Client: The target is a DUF2087 domain-containing protein from Micrococcales.

Target sequence: MDRARSSDPTGVGDPAPATPPASVARFFRHGTLPVMPRRLADRDRVLAYVASRTLPVDDPVGERALTLRLAELTRDPVGLRRALVDAGLVTRTRDGAEYWRTRVTEFDAL

Starting nanobody, numbered sequentially along the chain: DVQLVESGGGLVQPGGSLRLSCAASESIASIKILAWYRQGPGEQRELVAVIISSGSIHYADSVKGRFTISRDNAKNMVYLLMSNLRPEDTAVYYCNRNFRRPWGQGTQVTVSS

Predicted structure:
């Protein structure tokens, strides 16, 4: 197996790093988000990071899979999932079966 | 990388119809998200319609009921059928894999009397 074949990530659409960047790091404790920031600008930036951390730009994700990924970041994954949709970072099918990104963020590798 | 080339734009009167085509340079069968976007002068590019490999479709509210996206994997084509066109639909239309660079040149749609 050469280095570029079956084990490489695609590159575009890779999730944001698990270690939160400095711009949002203060809101995370031990890799999780204990409470949503109160200030709207901070909330938007944290949600942008969460979107890029959990949903690739070019891959739809099922509801169960997304909720499991969000559960790595919060004790309220359903609430965080709703916040992503409400913020316009993610949309879903009418029946809620599939979720996908509707915006790029500063945390995406474009 | 797959190249997507848009065509079928033109000048139409309000209430008219156009069908945009998007030809892929290679198979689209494995591409999970295909979408049409549009960009008016001085505006940000906005999502118009999305078709997912599962067959699920999403439309922007501004075009629901008037536009239809479809894909033909055998021909490596994506289509956007636009009906009941309004001047507000005037834009350069782009086909893409959900914000993936590089973008094509797009196809101009102008709705004017």
């Amino acid at each position: 197996m050469d280095r570029a074949r079956s084990s490489d990530p695609t590159g575009v659409g890779d999730p944001a790093p698990a270690t939160p960047p400095a711009s949002v790091a203060r809101f995370f404790r031990h890799g999780t988000l204990p409470v949503m920031p109160r200030r709207l600008a901070d909330r938007d930036r944290v949600l942008a990071y969460v979107a890029s951390r959990t949903l690739p730009v070019d891959d739809p994700v099922g509801e169960r899979a997304l909720t499991l990924r969000l559960a790595e970041l919060t004790r309220d994954p359903v609430g965080l999932r709703r916040a992503l949709v409400d913020a316009g970072l993610v949309t879903r099918t009418r029946d809620g079966a599939e979720y996908w990104r509707t915006r790029v963020t500063e945390f995406d590798a474009l | 990388d797959v190249q997507l080339v848009e065509s079928g734009g033109g000048l139409v009167q309000p209430g008219g119809s156009l069908r945009l085509s998007c030809a892929a340079s290679e198979s689209i069968a494995s591409i999970k998200i295909l979408a049409w976007y549009r960009q008016g002068p001085g505006e940000q590019r906005e999502l118009v319609a999305v078709i997912i490999s599962s067959g699920s479709i999403h439309y922007a509210d501004s075009v629901k009921g008037r536009f239809t996206i479809s894909r033909d994997n055998a021909k490596n084509m994506v289509y956007l059928l636009m009906s009941n066109l309004r001047p507000e639909d005037t834009a350069v239309y782009y086909c893409n894999r959900n914000f993936r660079r590089p973008w094509g040149q797009g196809t101009q749609v102008t709705v004017s009397s």

Consultant: All structures and outcomes here are computed predictions, untested by experiment.

Client: Is Ile57Leu, in the binder's CDR2, deleterious to binding?

Consultant: The starting design has no reliable placement on the target, so Ile57 has no known partners. The edit is predicted to be neutral. The mutant is just as hard to place, and the starting design remains the parent.

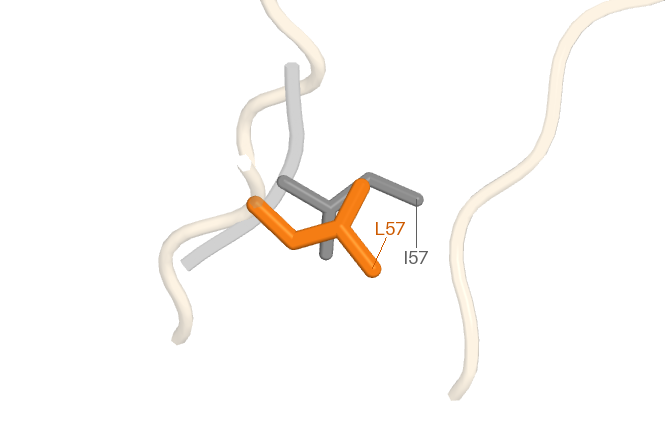
Ile57Leu, with no target residue near enough to draw; close-ups show old side chains in gray, new ones in orange and target residues in blue. Throughout, dashed lines are the polar contacts of just the one model drawn; the text goes by what most predictions agree on, which may be fewer bonds.

Client: How does Ile52Pro with Ser56Asn, both in CDR2, compare with the parent?

Consultant: Neither old residue has dependable contacts. The mutant probably underperforms the parent. Its position is also uncertain, and the two edits cannot be judged separately.

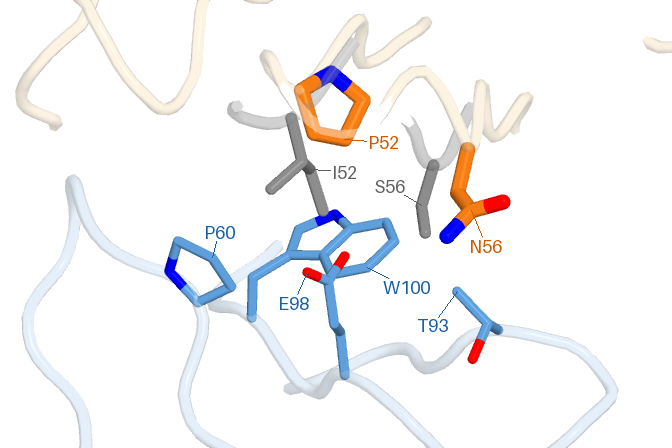
Ile52Pro and Ser56Asn with target Pro60, Thr93, Glu98 and Trp100.

Client: Would Ser56Asn with Arg97Phe, in CDR3, strengthen the grip?

Consultant: Again, the old residues have no assignable partners. The predicted grip weakens, with no settled interface to say why.

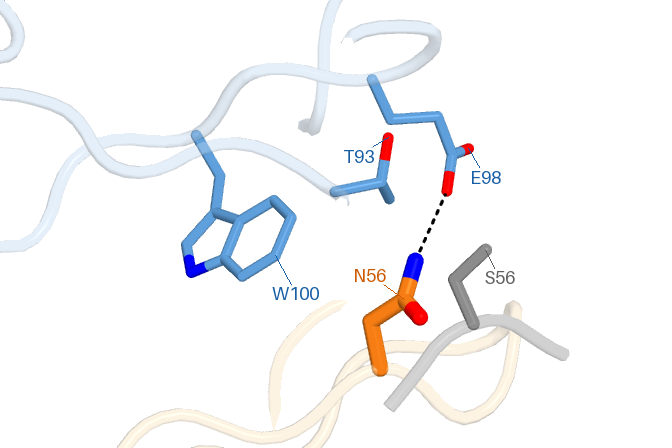
Ser56Asn with target Thr93, Glu98 and Trp100.

Client: Is Ser54Ile in CDR2, together with Arg100Gly in CDR3, deleterious?

Consultant: What these two residues touch in the parent is unknown. The pair is predicted to be deleterious. The mutant finds no convincing position, and either edit could be responsible.

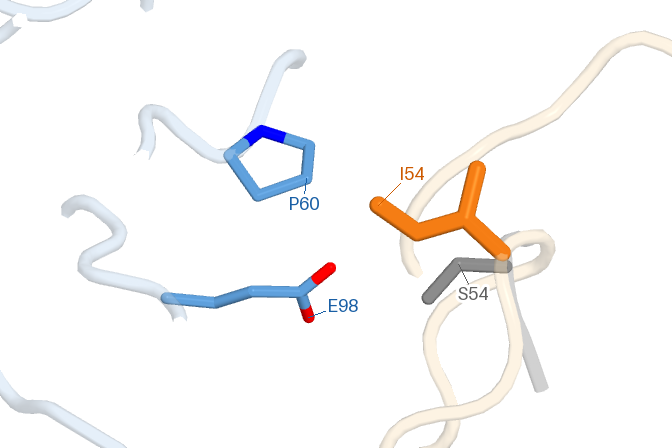
Ser54Ile with target Pro60 and Glu98, the parent overlaid on the mutant's pose.

Client: How does Asn98Phe, in CDR3, compare?

Consultant: The binder's Asn98 has no established contacts in this parent. The mutant probably does worse. A polar amide becomes an oily ring, but without a trustworthy complex the cause stays open.

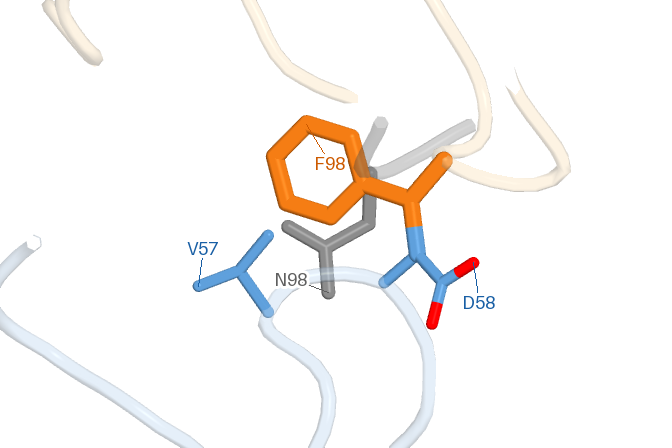
Asn98Phe with target Val57 and Asp58, the parent overlaid on the mutant's pose.

Client: Would Ser56Tyr with His58Phe, both in CDR2, tighten the hold?

Consultant: Neither old side chain can be placed against the target. The hold is predicted to loosen, and the added aromatic rings leave the docking unresolved.

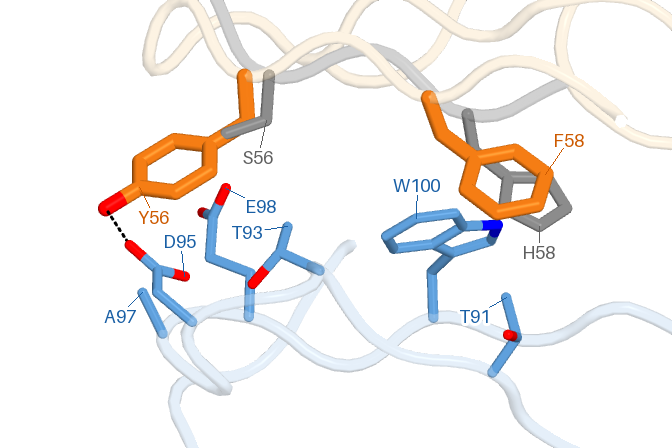
Ser56Tyr and His58Phe with target Thr91, Thr93, Glu98 and Trp100.

Client: Is Ile52Phe with Arg100Gly deleterious?

Consultant: These also start without defined partners. The pair is predicted to be highly advantageous, and this mutant becomes the parent. A well-defined complex appears, with the binder's Phe52 resting against target Pro60, Glu98 and Trp100, while its Gly100 only grazes target Val12 and Val104. A flat ring suits proline and tryptophan surfaces, so Phe52 may be an anchor. Removing the arginine could help too, and this mutant cannot divide the credit.

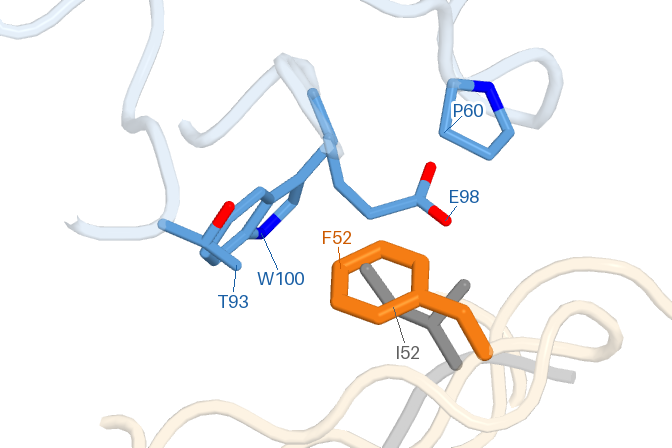
Ile52Phe with target Pro60, Thr93, Glu98 and Trp100.

Client: How does Ser56Leu compare with this parent?

Consultant: The binder's Ser56 lies against target Glu98. The mutant probably falls far below the parent, which we keep. The defined complex disappears, perhaps because a bulky, nonpolar leucine fits poorly beside a carboxylate that a small hydroxyl can approach.

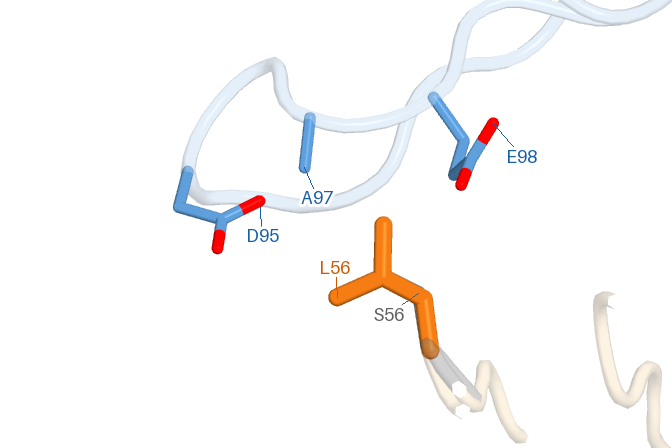
Ser56Leu with target Asp95, Ala97 and Glu98, the mutant overlaid on the parent's pose.

Client: Would Ile33Glu in CDR1, with Arg101Trp in CDR3, strengthen the grip?

Consultant: The binder's Ile33 sits against target Asp58, Pro60 and Trp100. Its Arg101 touches target Val12 and forms a salt bridge with target Asp58. The predicted grip weakens greatly, and the mutant has no reliable placement. One edit brings negative charge to an acidic and nonpolar patch, and the other removes the salt bridge. Either could explain the loss.

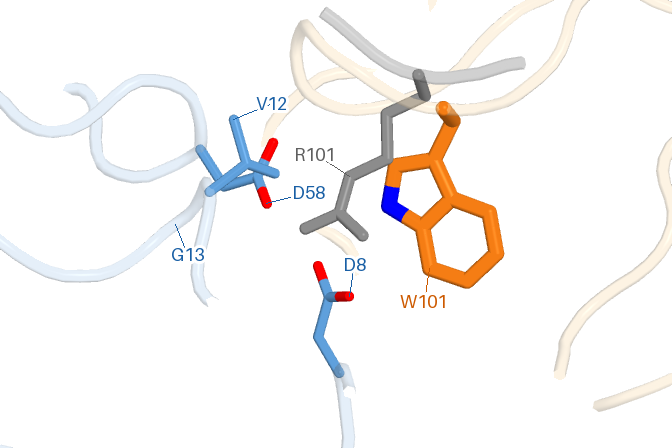
Arg101Trp with target Asp8, Val12, Gly13 and Asp58, the mutant overlaid on the parent's pose.

Client: Is Phe99Leu, in CDR3, deleterious?

Consultant: The binder's Phe99 only brushes target Thr102 and Val104. The edit is predicted to be advantageous, and it joins the parent. Leu99 nestles among target Val57, Arg101, Thr102, Arg103 and Val104. The smaller, more flexible side chain probably settles into a space that the rigid ring could not use.

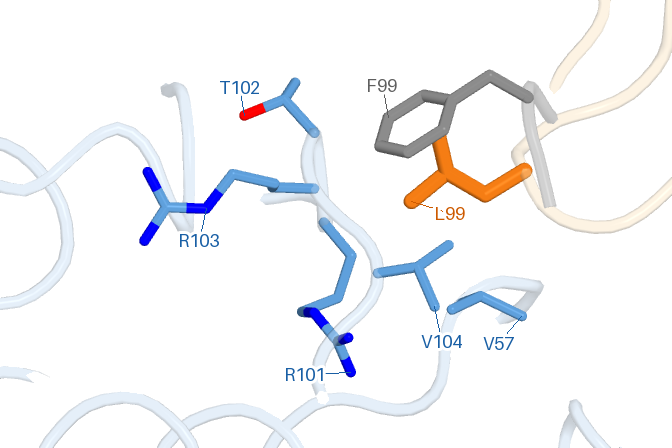
Phe99Leu with target Val57, Arg101, Thr102, Arg103 and Val104.

Client: How does His58Trp compare?

Consultant: The binder's His58 leans on target Trp100. The mutant probably outperforms the parent, so it takes over that role. Trp58 keeps the contact and also reaches target Thr91 and Thr93. Its broader ring likely covers more of the target's strand and the adjoining loop.

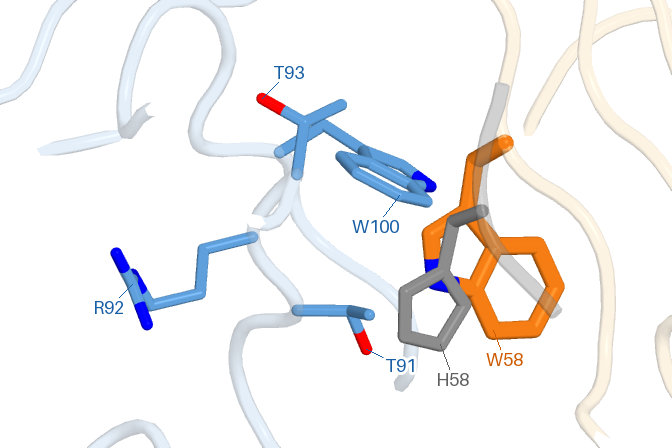
His58Trp with target Thr91, Arg92, Thr93 and Trp100.

Client: Would Gly100Ile strengthen the grip?

Consultant: The binder's Gly100 makes glancing contact with target Val12, Val104 and Leu110. Predicted binding stays roughly where it was, so glycine remains. Ile100 packs against target Val12 and Val57, but the binder's Leu99 loses target Val57 and Arg101, and its Ser56 loses a hydrogen bond to target Glu98. The gains and losses seem to cancel.

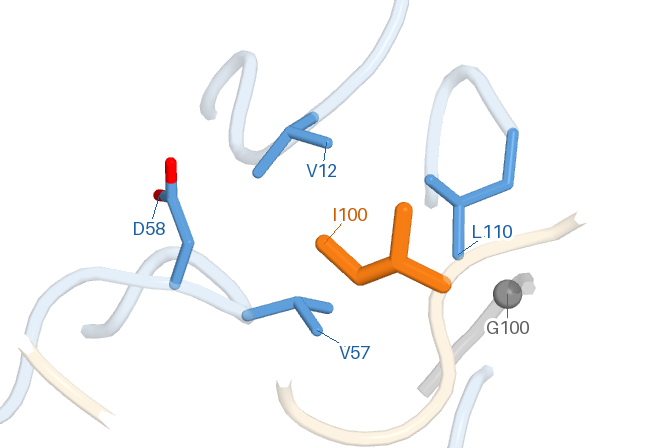
Gly100Ile with target Val12, Val57, Asp58 and Leu110.

Client: Is Ser54Asn deleterious?

Consultant: The binder's Ser54 makes a hydrogen bond to target Glu98. The edit is predicted to be deleterious and is not kept. Asn54 still bonds to that glutamate, but the binder's Ser56 no longer does. The longer side chain may disturb an arrangement in which both serines share the carboxylate.

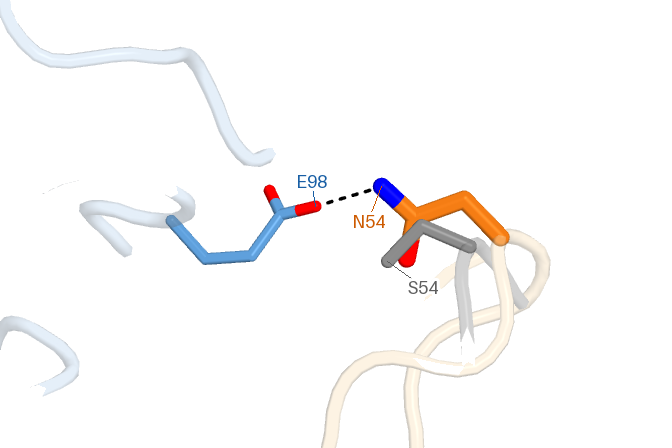
Ser54Asn with target Glu98.

Client: How does Phe52Leu compare?

Consultant: The binder's Phe52 lies on target Pro60, Glu98 and Trp100. The mutant probably underperforms the parent by a wide margin. Leu52 touches the same residues, but the surroundings shift. The binder's Lys32 gains packing with target Asp59, and its Ile33 with target Asp58 and Asp59. Meanwhile its Ser56 stops packing against target Glu98, and its Trp58 leaves target Thr93. The ring's shape probably helps seat all of CDR2, which hydrophobicity alone does not achieve.

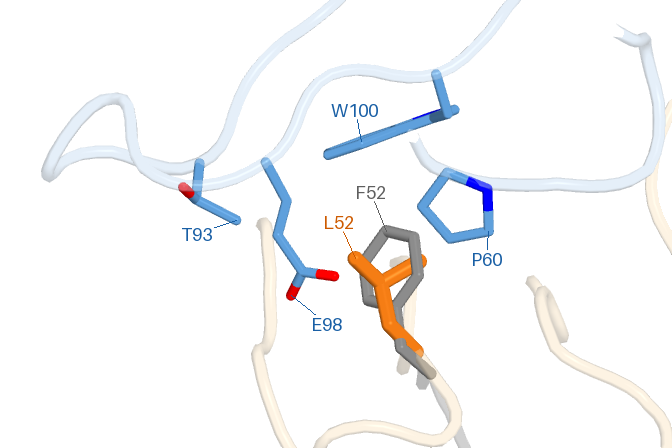
Phe52Leu with target Pro60, Thr93, Glu98 and Trp100.

Client: Would Ile57Met with Asn98Arg tighten the hold?

Consultant: The binder's Ile57 skims target Thr93, and its Asn98 hydrogen-bonds to the backbone of target Val57 and Arg101. The predicted hold loosens, so the parent stands. Met57 still skims target Thr93, while Arg98 lies against target Asp58 without those backbone bonds. The binder's Ile33 gains contact with target Asp58, but its Arg101 loses the salt bridge there, and its Leu99 loses target Val57. Those changes cast suspicion on Asn98Arg, although it is not isolated.

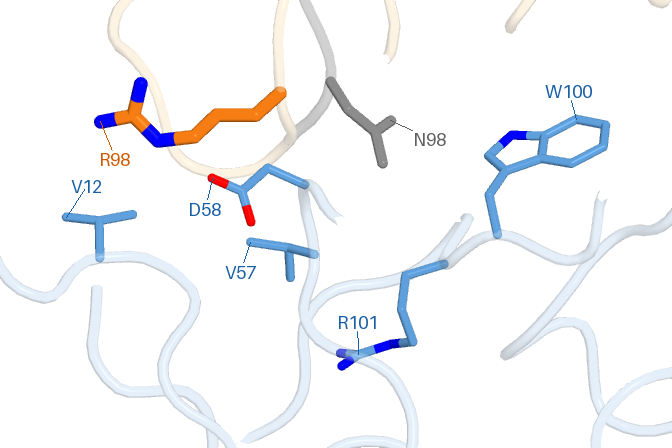
Asn98Arg with target Val12, Val57, Asp58, Trp100 and Arg101.

Client: Is Ile57Phe deleterious?

Consultant: The binder's Ile57 has just that light contact with target Thr93. The edit is predicted to be neutral, and the parent is unchanged. Phe57 gets no closer, which suggests this side chain lies mostly outside the interface.

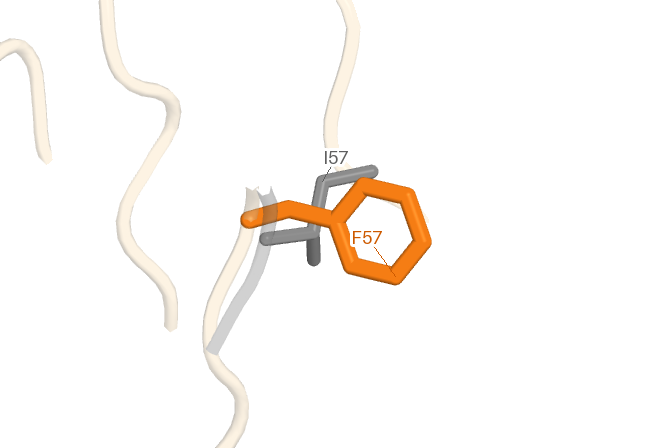
Ile57Phe, with no target residue near enough to draw.

Client: How does Phe52Pro compare?

Consultant: This replaces the binder's ring that covers target Pro60, Glu98 and Trp100. The mutant probably does far worse than the parent, and it no longer docks in a dependable way. Proline lacks the broad aromatic face and may also distort the CDR2 backbone.

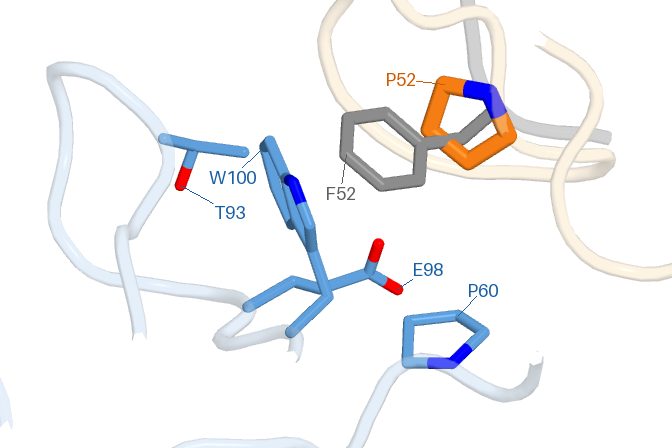
Phe52Pro with target Pro60, Thr93, Glu98 and Trp100.

Client: Would Trp58Val strengthen the grip?

Consultant: The binder's Trp58 spans target Thr91, Thr93 and Trp100. The predicted grip weakens sharply, so tryptophan stays. Val58 reaches only target Trp100, and the binder's Val50 loses its own contact with that residue. Valine is probably too short to cover the threonines or support the neighboring packing.

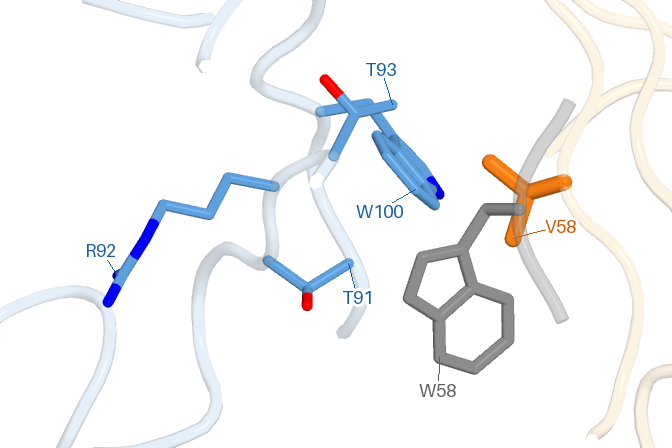
Trp58Val with target Thr91, Arg92, Thr93 and Trp100.

Client: Is Arg97Tyr deleterious?

Consultant: The binder's Arg97 makes only faint contact with target Asp58. The edit is predicted to be deleterious and is dropped. Tyr97 touches the same residue just as faintly, so the contacts do not explain the result. Losing positive charge near an acidic loop is one possibility.

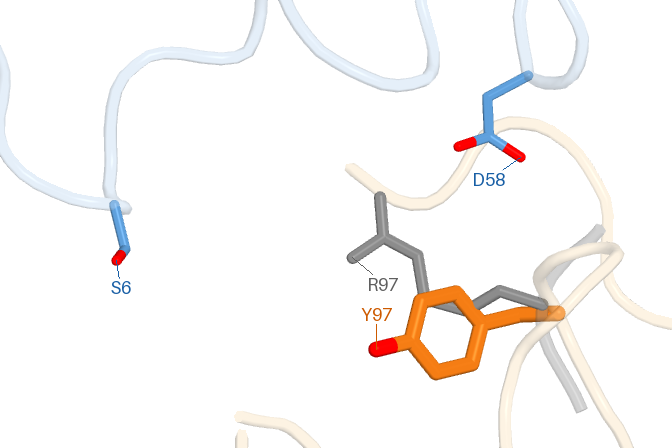
Arg97Tyr with target Ser6 and Asp58.

Client: Which design is best overall?

Consultant: The one carrying Ile52Phe, His58Trp, Phe99Leu and Arg100Gly. It is predicted to be far better than the start, with a confidently modelled interface.

Final sequence: DVQLVESGGGLVQPGGSLRLSCAASESIASIKILAWYRQGPGEQRELVAVIFSSGSIWYADSVKGRFTISRDNAKNMVYLLMSNLRPEDTAVYYCNRNLGRPWGQGTQVTVSS

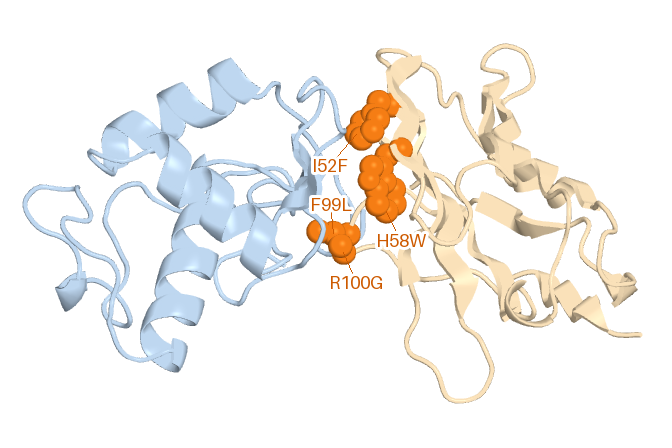
The final complex, with the target in pale blue, the binder in pale orange and side chains that differ from the start as orange spheres.

Client: What does this target want from a binder?

Consultant: The predictions favor nonpolar cover over target Pro60 and Trp100. Binder Phe52 and Trp58 supply the aromatic surfaces, supported by Ile33 and Val50, with Trp58 extending to target Thr91 and Thr93. Binder position 99 does better with leucine than phenylalanine, fitting between target Val57 and the stretch from Arg101 to Val104.

Around that core, they favor small hydroxyls at binder positions 54 and 56 for target Glu98, and binder Asn98 for the target's backbone. Positive side chains meet the acidic loop, binder Lys32 pairing with target Asp59 and binder Arg101 with target Asp58.

They disfavor replacing either aromatic ring with a smaller aliphatic side chain, enlarging the serines, or swapping binder Arg97 or Asn98 for an aromatic residue. Binder positions 57 and 100 accept some hydrophobic substitutions, but with no predicted gain.